Researcher: The target is an antibiotic biosynthesis monooxygenase from a Gemmatimonadaceae bacterium, possibly just one domain of it, and the binder is a nanobody.

Target sequence: MIVVVSRFRVANGMEESVRRAFIERPHRVDRAPGFLGVEALTDREDPTIFYLVTRWTDVESFEEWYGSDEHQRSHALIPDGLKLDAGWTAVRYLLPVDSEGHEEELP

Starting nanobody: EVQLVESGGGLVQTGDSLRLSCAASGSIDSIPVWAWFRQAPGKQRELVARVLSARSIHYADFAKVRFTISRDTAKQTVYLQMSSLRPEDTAVYYCAVRLVFLTYWGQGTQVTVSS

Modelled complex:
């Protein structure tokens, strides 16, 4: 399993529109091969900062989705004219520490 | 902002090869999806190729045999190697990069293939 965290910051005051777009998203990713889950989060102190935490069976499944037309269409509600702070934008591939299936780590 | 600058277009003859380059300015700290599109006069813009990683590359059917997309991550640059060019490859070629969900476009570079 791989966790992919996307972090971005809205630069032009459109954060409420972005928040609404994620609430109303068309859920296209829910059918993507290898998809396990998504959480869309904002920073508690700074509403311009967003995190998308996604979980996948493997890197190949994520990359197939991320590079696809379906990914682009899943963000169709994102408002025109949105600007992000490009220096803040990051995508990270993360490994779960406690999900390797070691019996020592299970209750 | 990310800005994209294409280069390498020009006038060539049928059967020639041409290498397009596209460099991004500004810092990219995400996993970019690079792509080349083309638009011939009077036609809709169409995907030529896109690349996310060495194992995640897609080509349009017309490009599968004759074109190769590649990237240099350290230089923030994507390339399109075009071989065995034909008159129907004549178009403006656009570089694009998608970061998370926003797509940035270059200005385009003209490729003209004469008979």
């Amino acid at each position: 399993m791989i966790v992919v965290v996307s972090r971005f910051r809205v630069a032009n005051g459109m954060e409420e529109s972005v928040r609404r777009a994620f609430i109303e998203r068309p859920h296209r990713v829910d059918r993507a091969p290898g998809f396990l889950g998504v959480e869309a989060l904002t920073d508690r102190e700074d509403p311009t900062i967003f995190y998308l935490v996604t979980r996948w069976t493997d890197v190949e499944s994520f990359e197939e989705w991320y590079g696809s037309d379906e990914h682009q269409r899943s963000h169709a509600l994102i408002p025109d004219g949105l600007k992000l702070d490009a220096g803040w934008t990051a995508v990270r591939y993360l490994l779960p520490v406690d999900s390797e299936g070691h019996e020592e780590e299970l209750p | 902002e990310v800005q994209l600058v294409e280069s390498g277009g020009g006038l060539v003859q049928t059967g020639d090869s041409l290498r397009l380059s596209c460099a991004a300015s500004g810092s990219i700290d995400s996993i970019p999806v690079w792509a080349w599109f083309r638009q011939a006069p009077g036609k809709q813009r169409e995907l030529v190729a896109r690349v996310l990683s060495a194992r995640s590359i897609h080509y349009a059917d017309f490009a599968k045999v004759r074109f190769t997309i590649s990237r240099d991550t350290a230089k923030q640059t994507v390339y399109l190697q075009m071989s065995s060019l034909r008159p129907e490859d004549t178009a403006v070629y656009y570089c694009a990069v998608r970061l998370v969900f926003l797509t940035y476009w270059g200005q385009g570079t003209q490729v003209t293939v004469s008979s």

Numbering runs sequentially along each chain, without an antibody scheme. What is the site like?

Modeller: It spans target strands around Phe8 and Val91, helical residues including Glu63, Tyr66 and His75, and loop residues such as Ile78 and Leu84. All three nanobody binding loops, CDR1, CDR2 and CDR3, reach it. The structures here are computed, so every effect on binding is a prediction rather than a measurement.

Researcher: Take the starting nanobody as the working design. What happens with Ile31 to Val, Ser53 to His and Phe101 to Ser?

Modeller: Computed binding goes down sharply. In the working design, Ile31 in CDR1 rests against target Val91 and Tyr93, Ser53 in CDR2 hydrogen-bonds to target Glu63, and Phe101 in CDR3 sits among target Phe8, His75, Ile78, Leu82 and Leu84. The variant has no reliable pose. Losing a ring from that mostly oily pocket could be costly, but the three swaps can't be separated.

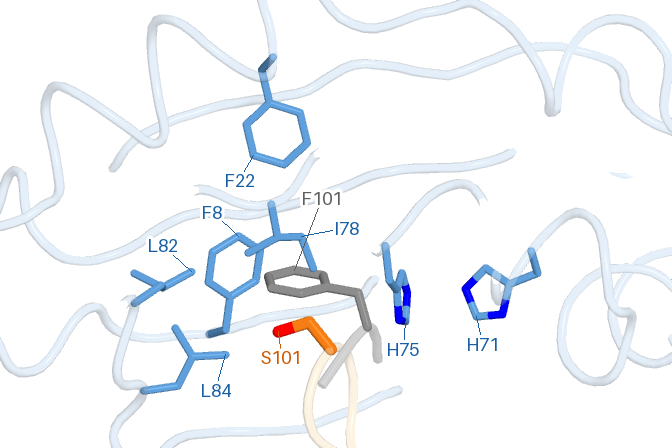
Phe101 to Ser near target Phe8, His75, Ile78 and Leu84, with the old side chain gray, the new one orange and target residues blue. Each close-up shows one of several predicted models, with close polar atoms joined by dashes; a bond that most other predictions lack is treated as absent in the text.

Researcher: What about Asp29 to Tyr with Phe101 to Tyr?

Modeller: Computed binding goes down, and the placement becomes uncertain. Asp29 in CDR1 forms a salt bridge with target Arg92, which a neutral tyrosine cannot make. At binder position 101, tyrosine keeps the ring but brings a hydroxyl into largely nonpolar surroundings. Either could be responsible.

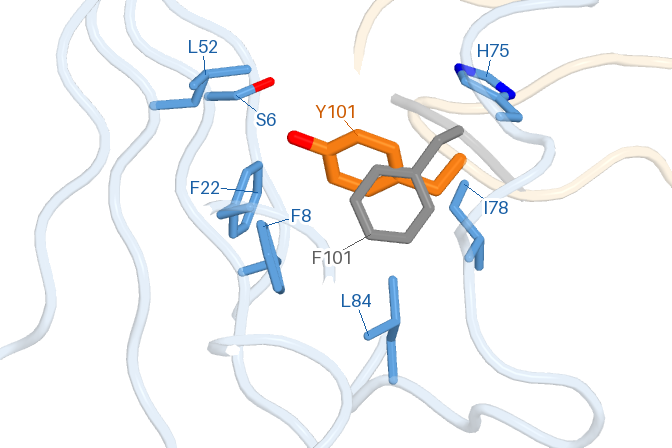
Phe101 to Tyr beside target Phe8, Phe22, His75 and Ile78.

Researcher: And Ser30 to Asn, Ile31 to Val and Leu102 to Asp?

Modeller: That variant's computed binding also goes down, with no trustworthy pose. Ser30 in CDR1 lies along target Thr89, Ala90 and Val91, and Leu102 in CDR3 meets target Leu82 and Leu84. Aspartate would put a charge against those leucines, while valine shortens the binder's reach toward target Tyr93. No single swap can be blamed.

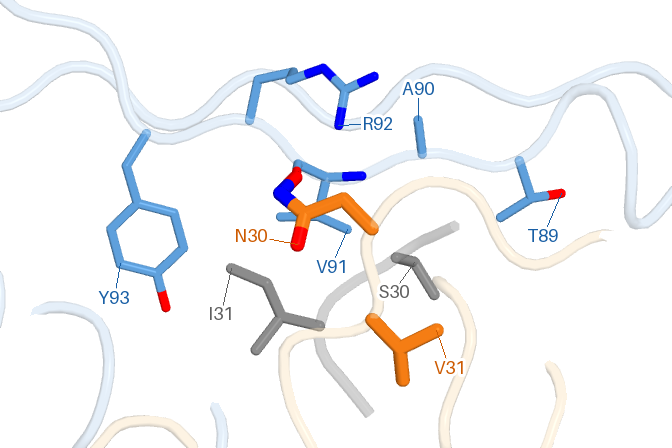
Ser30 to Asn and Ile31 to Val along target Thr89 to Tyr93.

Researcher: How do His58 to Tyr and Val100 to Leu fare?

Modeller: Computed binding stays about level, so the working design stands. Neither residue at position 58 in CDR2 has a lasting target contact. In CDR3, Val100 touches target Ser6, whereas leucine reaches target Phe8 and Thr89. Both hydrogen-bond through their backbone to target Tyr66, which may be why the side chain has some latitude.

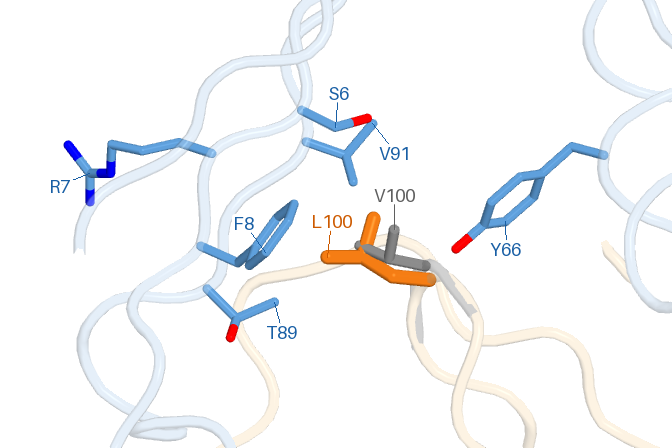
Val100 to Leu among target Ser6, Phe8, Tyr66 and Thr89.

Researcher: What comes of Arg50 to Ala with Phe101 to Asn?

Modeller: There is a large drop in computed binding, and no dependable pose. Arg50 in CDR2 hydrogen-bonds to the backbone of target Gly67 and pairs with target Asp69, and alanine's side chain can do neither. Asparagine puts a small polar amide where the Phe101 ring sits. Both are plausible losses.

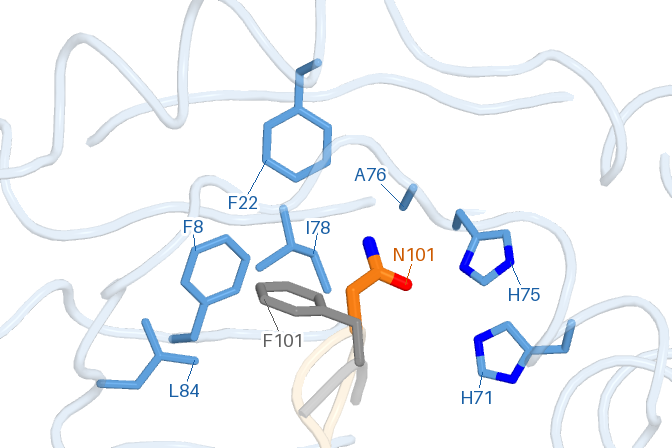
Phe101 to Asn near target Phe8, His75, Ile78 and Leu84.

Researcher: What does Ser30 to Val do alone?

Modeller: It sends computed binding down. Serine fits against target Thr89 to Val91, but with valine the nanobody can't be placed with confidence. A side chain that branches close to the backbone may sit awkwardly there, though that is only an inference.

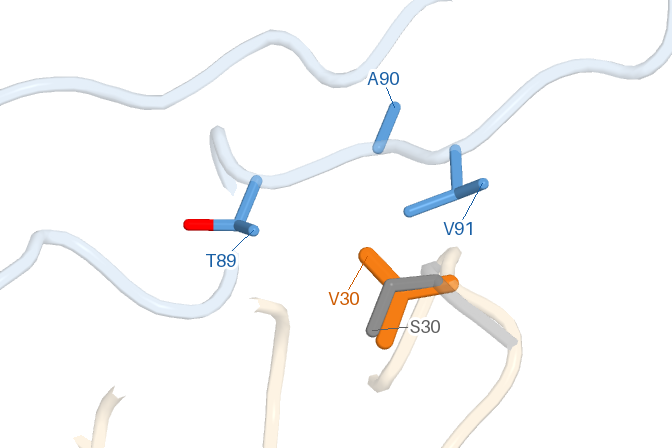
Ser30 to Val beside target Thr89, Ala90 and Val91.

Researcher: How about Pro32 to Asn with Arg98 to Lys?

Modeller: Computed binding goes up, and this becomes the working design. In CDR1, Pro32 has no stable contact, while asparagine grazes target Tyr66. In CDR3, lysine keeps arginine's hydrogen bonds to target His71 and the Tyr66 backbone. It also leans against Tyr66 and bonds to it through its own backbone. Binder Asp29 gains a hydrogen bond to the backbone of target Val91. A slimmer cation or a freer CDR1 might let the loops settle, but the credit belongs to the pair.

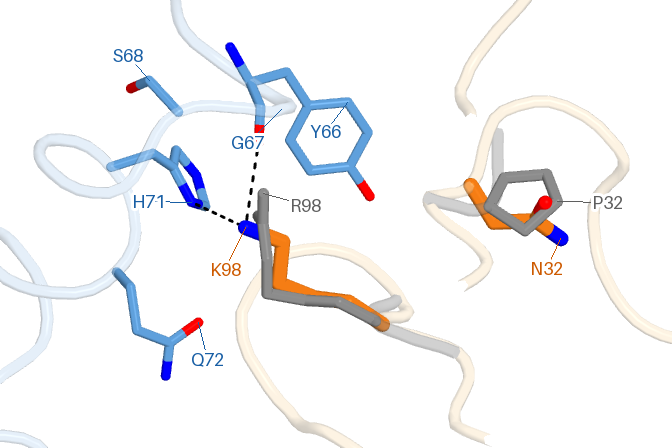
Arg98 to Lys and Pro32 to Asn near target Tyr66, His71 and Gln72.

Researcher: From there, what about Leu52 to Val, Leu102 to Ile and Thr103 to Arg?

Modeller: Up goes computed binding again, and all three carry into the working design. In CDR2, Val52 keeps leucine's contact with target Glu63 but loses target Tyr66. Ile102 meets target Leu84 as leucine does. In CDR3, Thr103 only brushes target Gln72, whereas the longer arginine hydrogen-bonds to it. Binder Ser30 also takes over the bond to target Val91 from Asp29. The arginine's bond is an appealing explanation, though it isn't isolated.

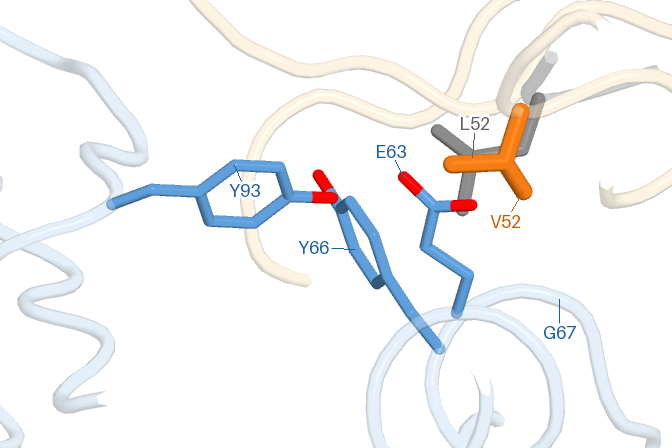
Leu52 to Val beside target Glu63, Tyr66 and Gly67.

Researcher: And Val52 to Gln with Phe101 to Asn?

Modeller: Computed binding falls steeply, leaving no credible pose. Val52 rests against target Glu63, and Phe101 against target Phe8, His75, Ile78 and Leu82. Both swaps replace a hydrophobic side chain with an amide, which is costly to bury without hydrogen-bond partners.

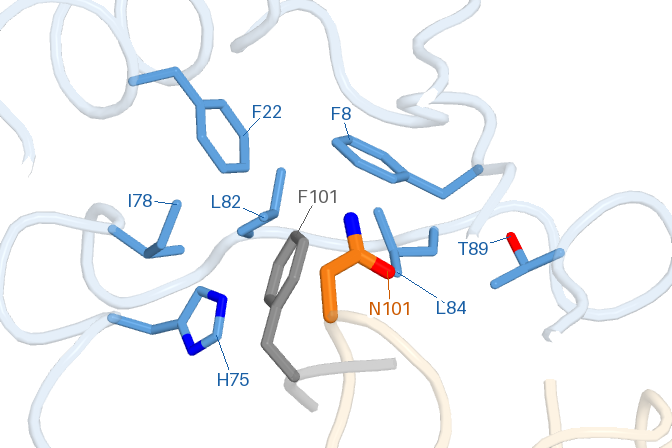
Phe101 to Asn, laid onto the earlier design's pose, near target Phe8, His75, Ile78 and Leu82.

Researcher: What is the effect of Tyr104 to Leu?

Modeller: Computed binding goes down a long way. Tyr104, at the end of CDR3, only skims target Leu84, and leucine makes no lasting contact. That seems too little to explain the drop. However, binder Leu99 also loses target Ala86 and Thr89, so the tyrosine may help support the loop's shape.

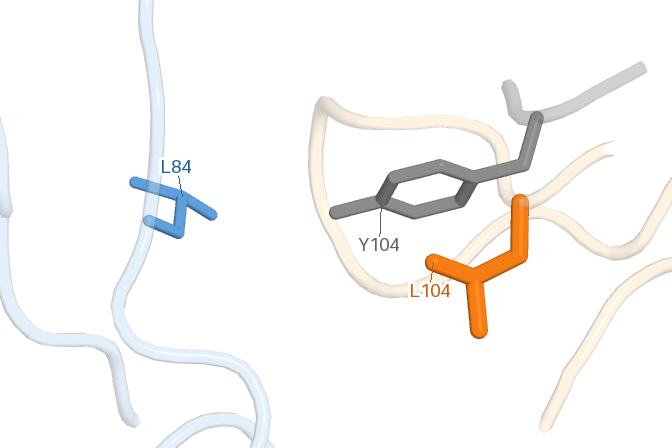
Tyr104 to Leu near target Leu84.

Researcher: What if we combine Ser30 to Tyr, Leu99 to His and Phe101 to Met?

Modeller: Computed binding goes down, and the nanobody shifts on the target. Tyr30 loses serine's hold on target Ala90 and Val91 and just grazes target Tyr93. His99 in CDR3 keeps target Thr89 but loses Ala86. Met101 still occupies the pocket, trading target His75 for Phe22, as a flexible oily chain might. With the whole pose moving, the cause is unclear.

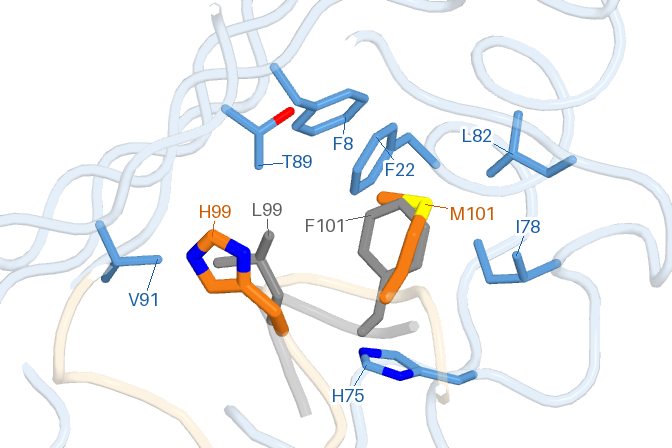
Phe101 to Met and Leu99 to His among target Phe8, Phe22, Ile78 and Thr89.

Researcher: What about just Val52 to Thr?

Modeller: The fall in computed binding is large, and no pose is convincing. Threonine has nearly valine's shape, with a hydroxyl in place of a methyl. That suggests this spot prefers a nonpolar side chain even though it touches target Glu63, consistent with leucine also being accommodated.

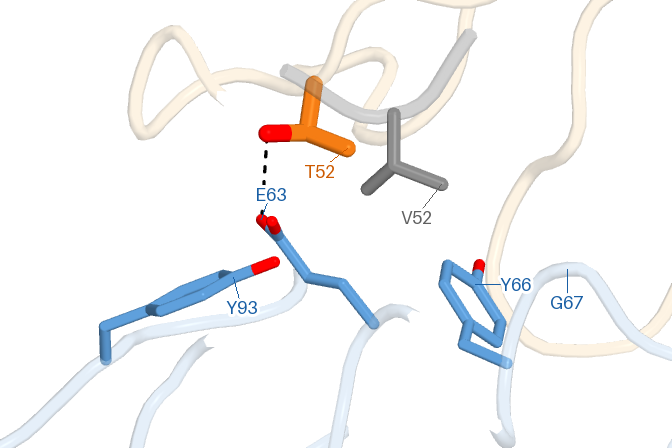
Val52 to Thr beside target Glu63, Tyr66 and Tyr93.

Researcher: And Leu99 to Tyr?

Modeller: With that swap, computed binding goes down. Leucine nestles against target Ala86 and Thr89, while tyrosine makes only glancing contact with target Tyr66 and Thr89. A flat ring may fit this spot less well, which would agree with histidine also losing target Ala86.

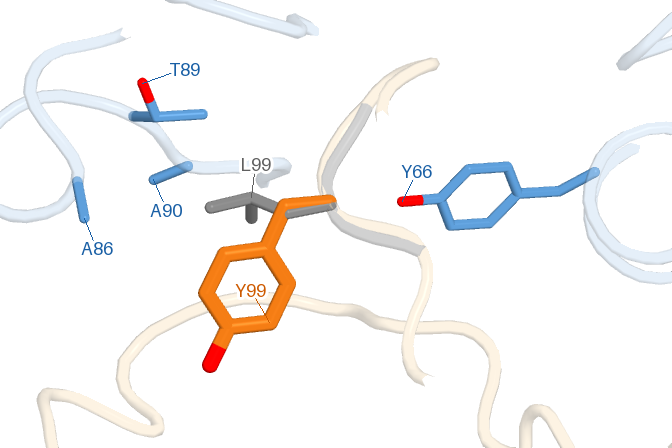
Leu99 to Tyr near target Tyr66, Ala86 and Thr89.

Researcher: How does Val33 to Trp with Arg50 to Tyr come out?

Modeller: Computed binding is essentially unchanged, and neither swap is kept. Trp33 in CDR1 retains valine's contact with target Tyr66 but loses Gly67. Tyr50 preserves the hydrogen bond to the target Gly67 backbone but gives up arginine's salt bridge, which in the working design is to target Glu64. CDR1 rearranges too, with Asp29 pairing with target Arg7 and Ser30 releasing target Val91. Gains and losses may simply cancel.

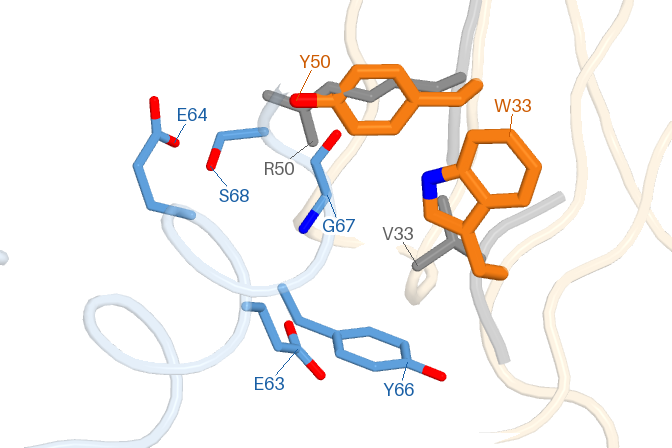
Arg50 to Tyr and Val33 to Trp beside target Glu64, Tyr66 and Gly67.

Researcher: What does Phe101 to Ser do on its own?

Modeller: Computed binding goes down heavily. Serine keeps only target His75, losing Phe8, Ile78 and Leu82. Binder Ile102 picks up target Leu82, evidently without making up the difference. This isolates position 101 and supports the inference that the pocket needs a large hydrophobic occupant.

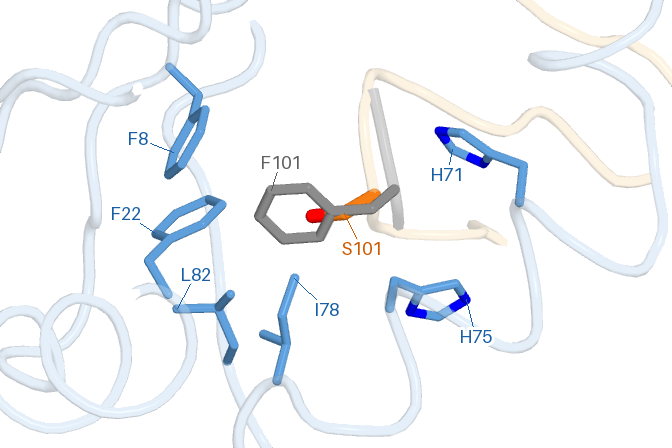
Phe101 to Ser among target Phe8, His75, Ile78 and Leu82.

Researcher: And Ser30 to Arg?

Modeller: Computed binding goes up, so arginine joins the working design. Serine touches target Ala90 and hydrogen-bonds to the Val91 backbone, yet arginine has no consistent target contact. Binder Asp29 takes over both roles, and binder Ser56 gains a hydrogen bond to target Glu64, while Ile31 loses backbone bonds to target Tyr66 and Val91. These contacts don't clearly explain the gain. Perhaps a flexible, charged chain turns toward water more readily than valine or tyrosine.

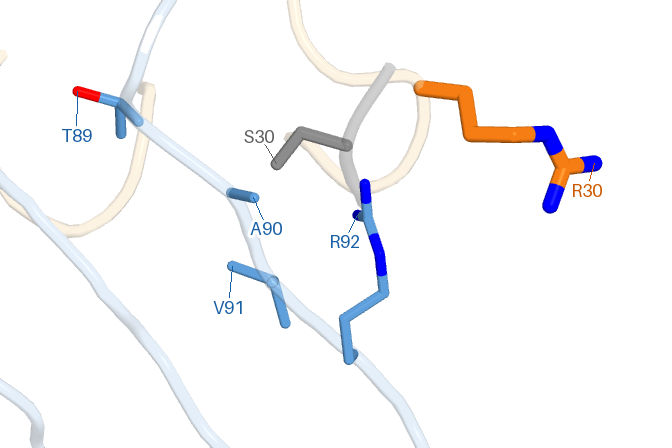
Ser30 to Arg near target Ala90, Val91 and Arg92.

Researcher: What happens with Asn32 to Trp?

Modeller: A steep decline in computed binding follows. Asparagine just brushes target Tyr66, and tryptophan finds no stable partner. Binder Ser56 switches from target Glu64 to Glu63, and binder Lys98 loses a hydrogen bond to target Gln72. The bulky ring may disturb neighbouring loops, since the lost direct contact is so slight.

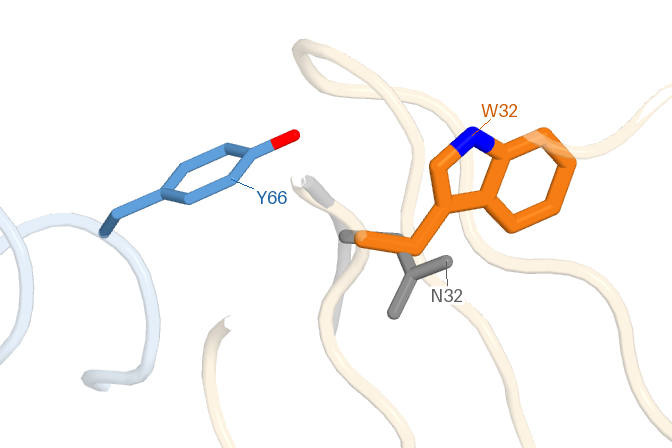
Asn32 to Trp near target Tyr66.

Researcher: And Tyr104 to Met?

Modeller: Computed binding goes down markedly. Tyrosine's light contacts with target Leu84 and Ala86 vanish, binder Val33 leaves target Gly67, and binder Lys98 loses the bond from its backbone to target Tyr66, though some contacts form elsewhere. Since leucine also fares badly, hydrophobicity alone seems insufficient, and the tyrosine probably has a structural role.

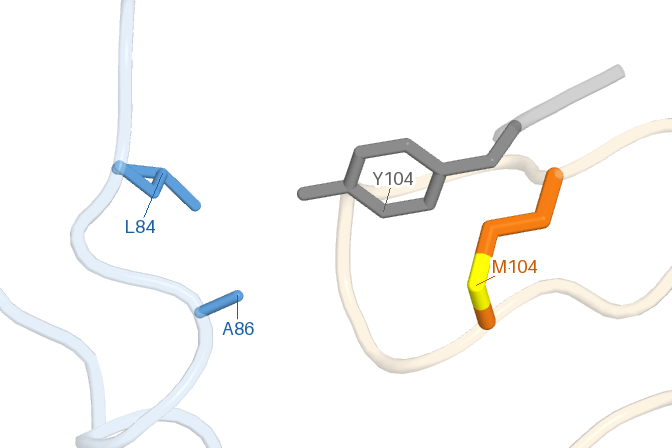
Tyr104 to Met near target Leu84 and Ala86.

Researcher: Which design comes out best overall?

Modeller: The one carrying Ser30 to Arg, Pro32 to Asn, Leu52 to Val, Arg98 to Lys, Leu102 to Ile and Thr103 to Arg. Its computed binding is far above the start's, and its interface is predicted with confidence.

Final nanobody: EVQLVESGGGLVQTGDSLRLSCAASGSIDRINVWAWFRQAPGKQRELVARVVSARSIHYADFAKVRFTISRDTAKQTVYLQMSSLRPEDTAVYYCAVKLVFIRYWGQGTQVTVSS

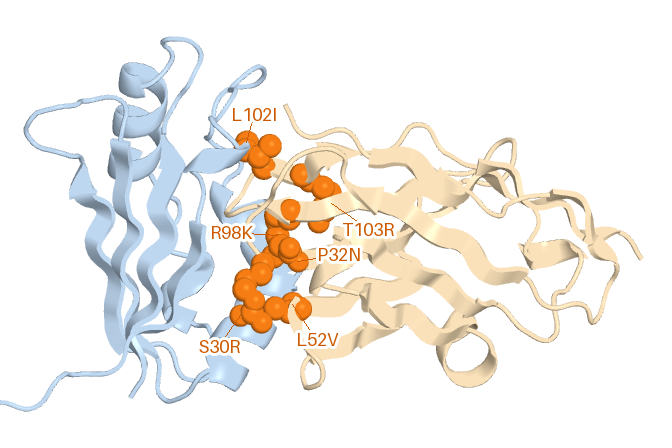
The whole final complex, with the target pale blue, the binder pale orange and side chains that differ from the start as orange spheres.

Researcher: So what does this target want from a binder?

Modeller: The predictions favor a hydrophobic CDR3 core, with Phe101 in the pocket of target Phe8, His75, Ile78, Leu82 and Leu84, flanked by aliphatic side chains at binder positions 99, 100 and 102. Around it they favor long hydrogen-bond donors, Lys98 and Arg103, toward target Tyr66, His71 and Gln72, although each arrives alongside other swaps.

In CDR1, the modelled interface uses acidic Asp29 against target Arg92 and nonpolar Ile31 against target Val91 and Tyr93, with arginine favored at position 30. In CDR2, it uses a donor at position 50 for the target Gly67 backbone and a nonpolar residue at 52, while Ser53, Arg55 and Ser56 engage target Glu63, Glu60 and Glu64.

On the binder, the predictions argue against small polar residues at 101, threonine at 52, valine at 30, tryptophan at 32 and tyrosine at 99. They also favor keeping Tyr104, which hardly meets the target yet costs a great deal of computed binding when swapped for leucine or methionine.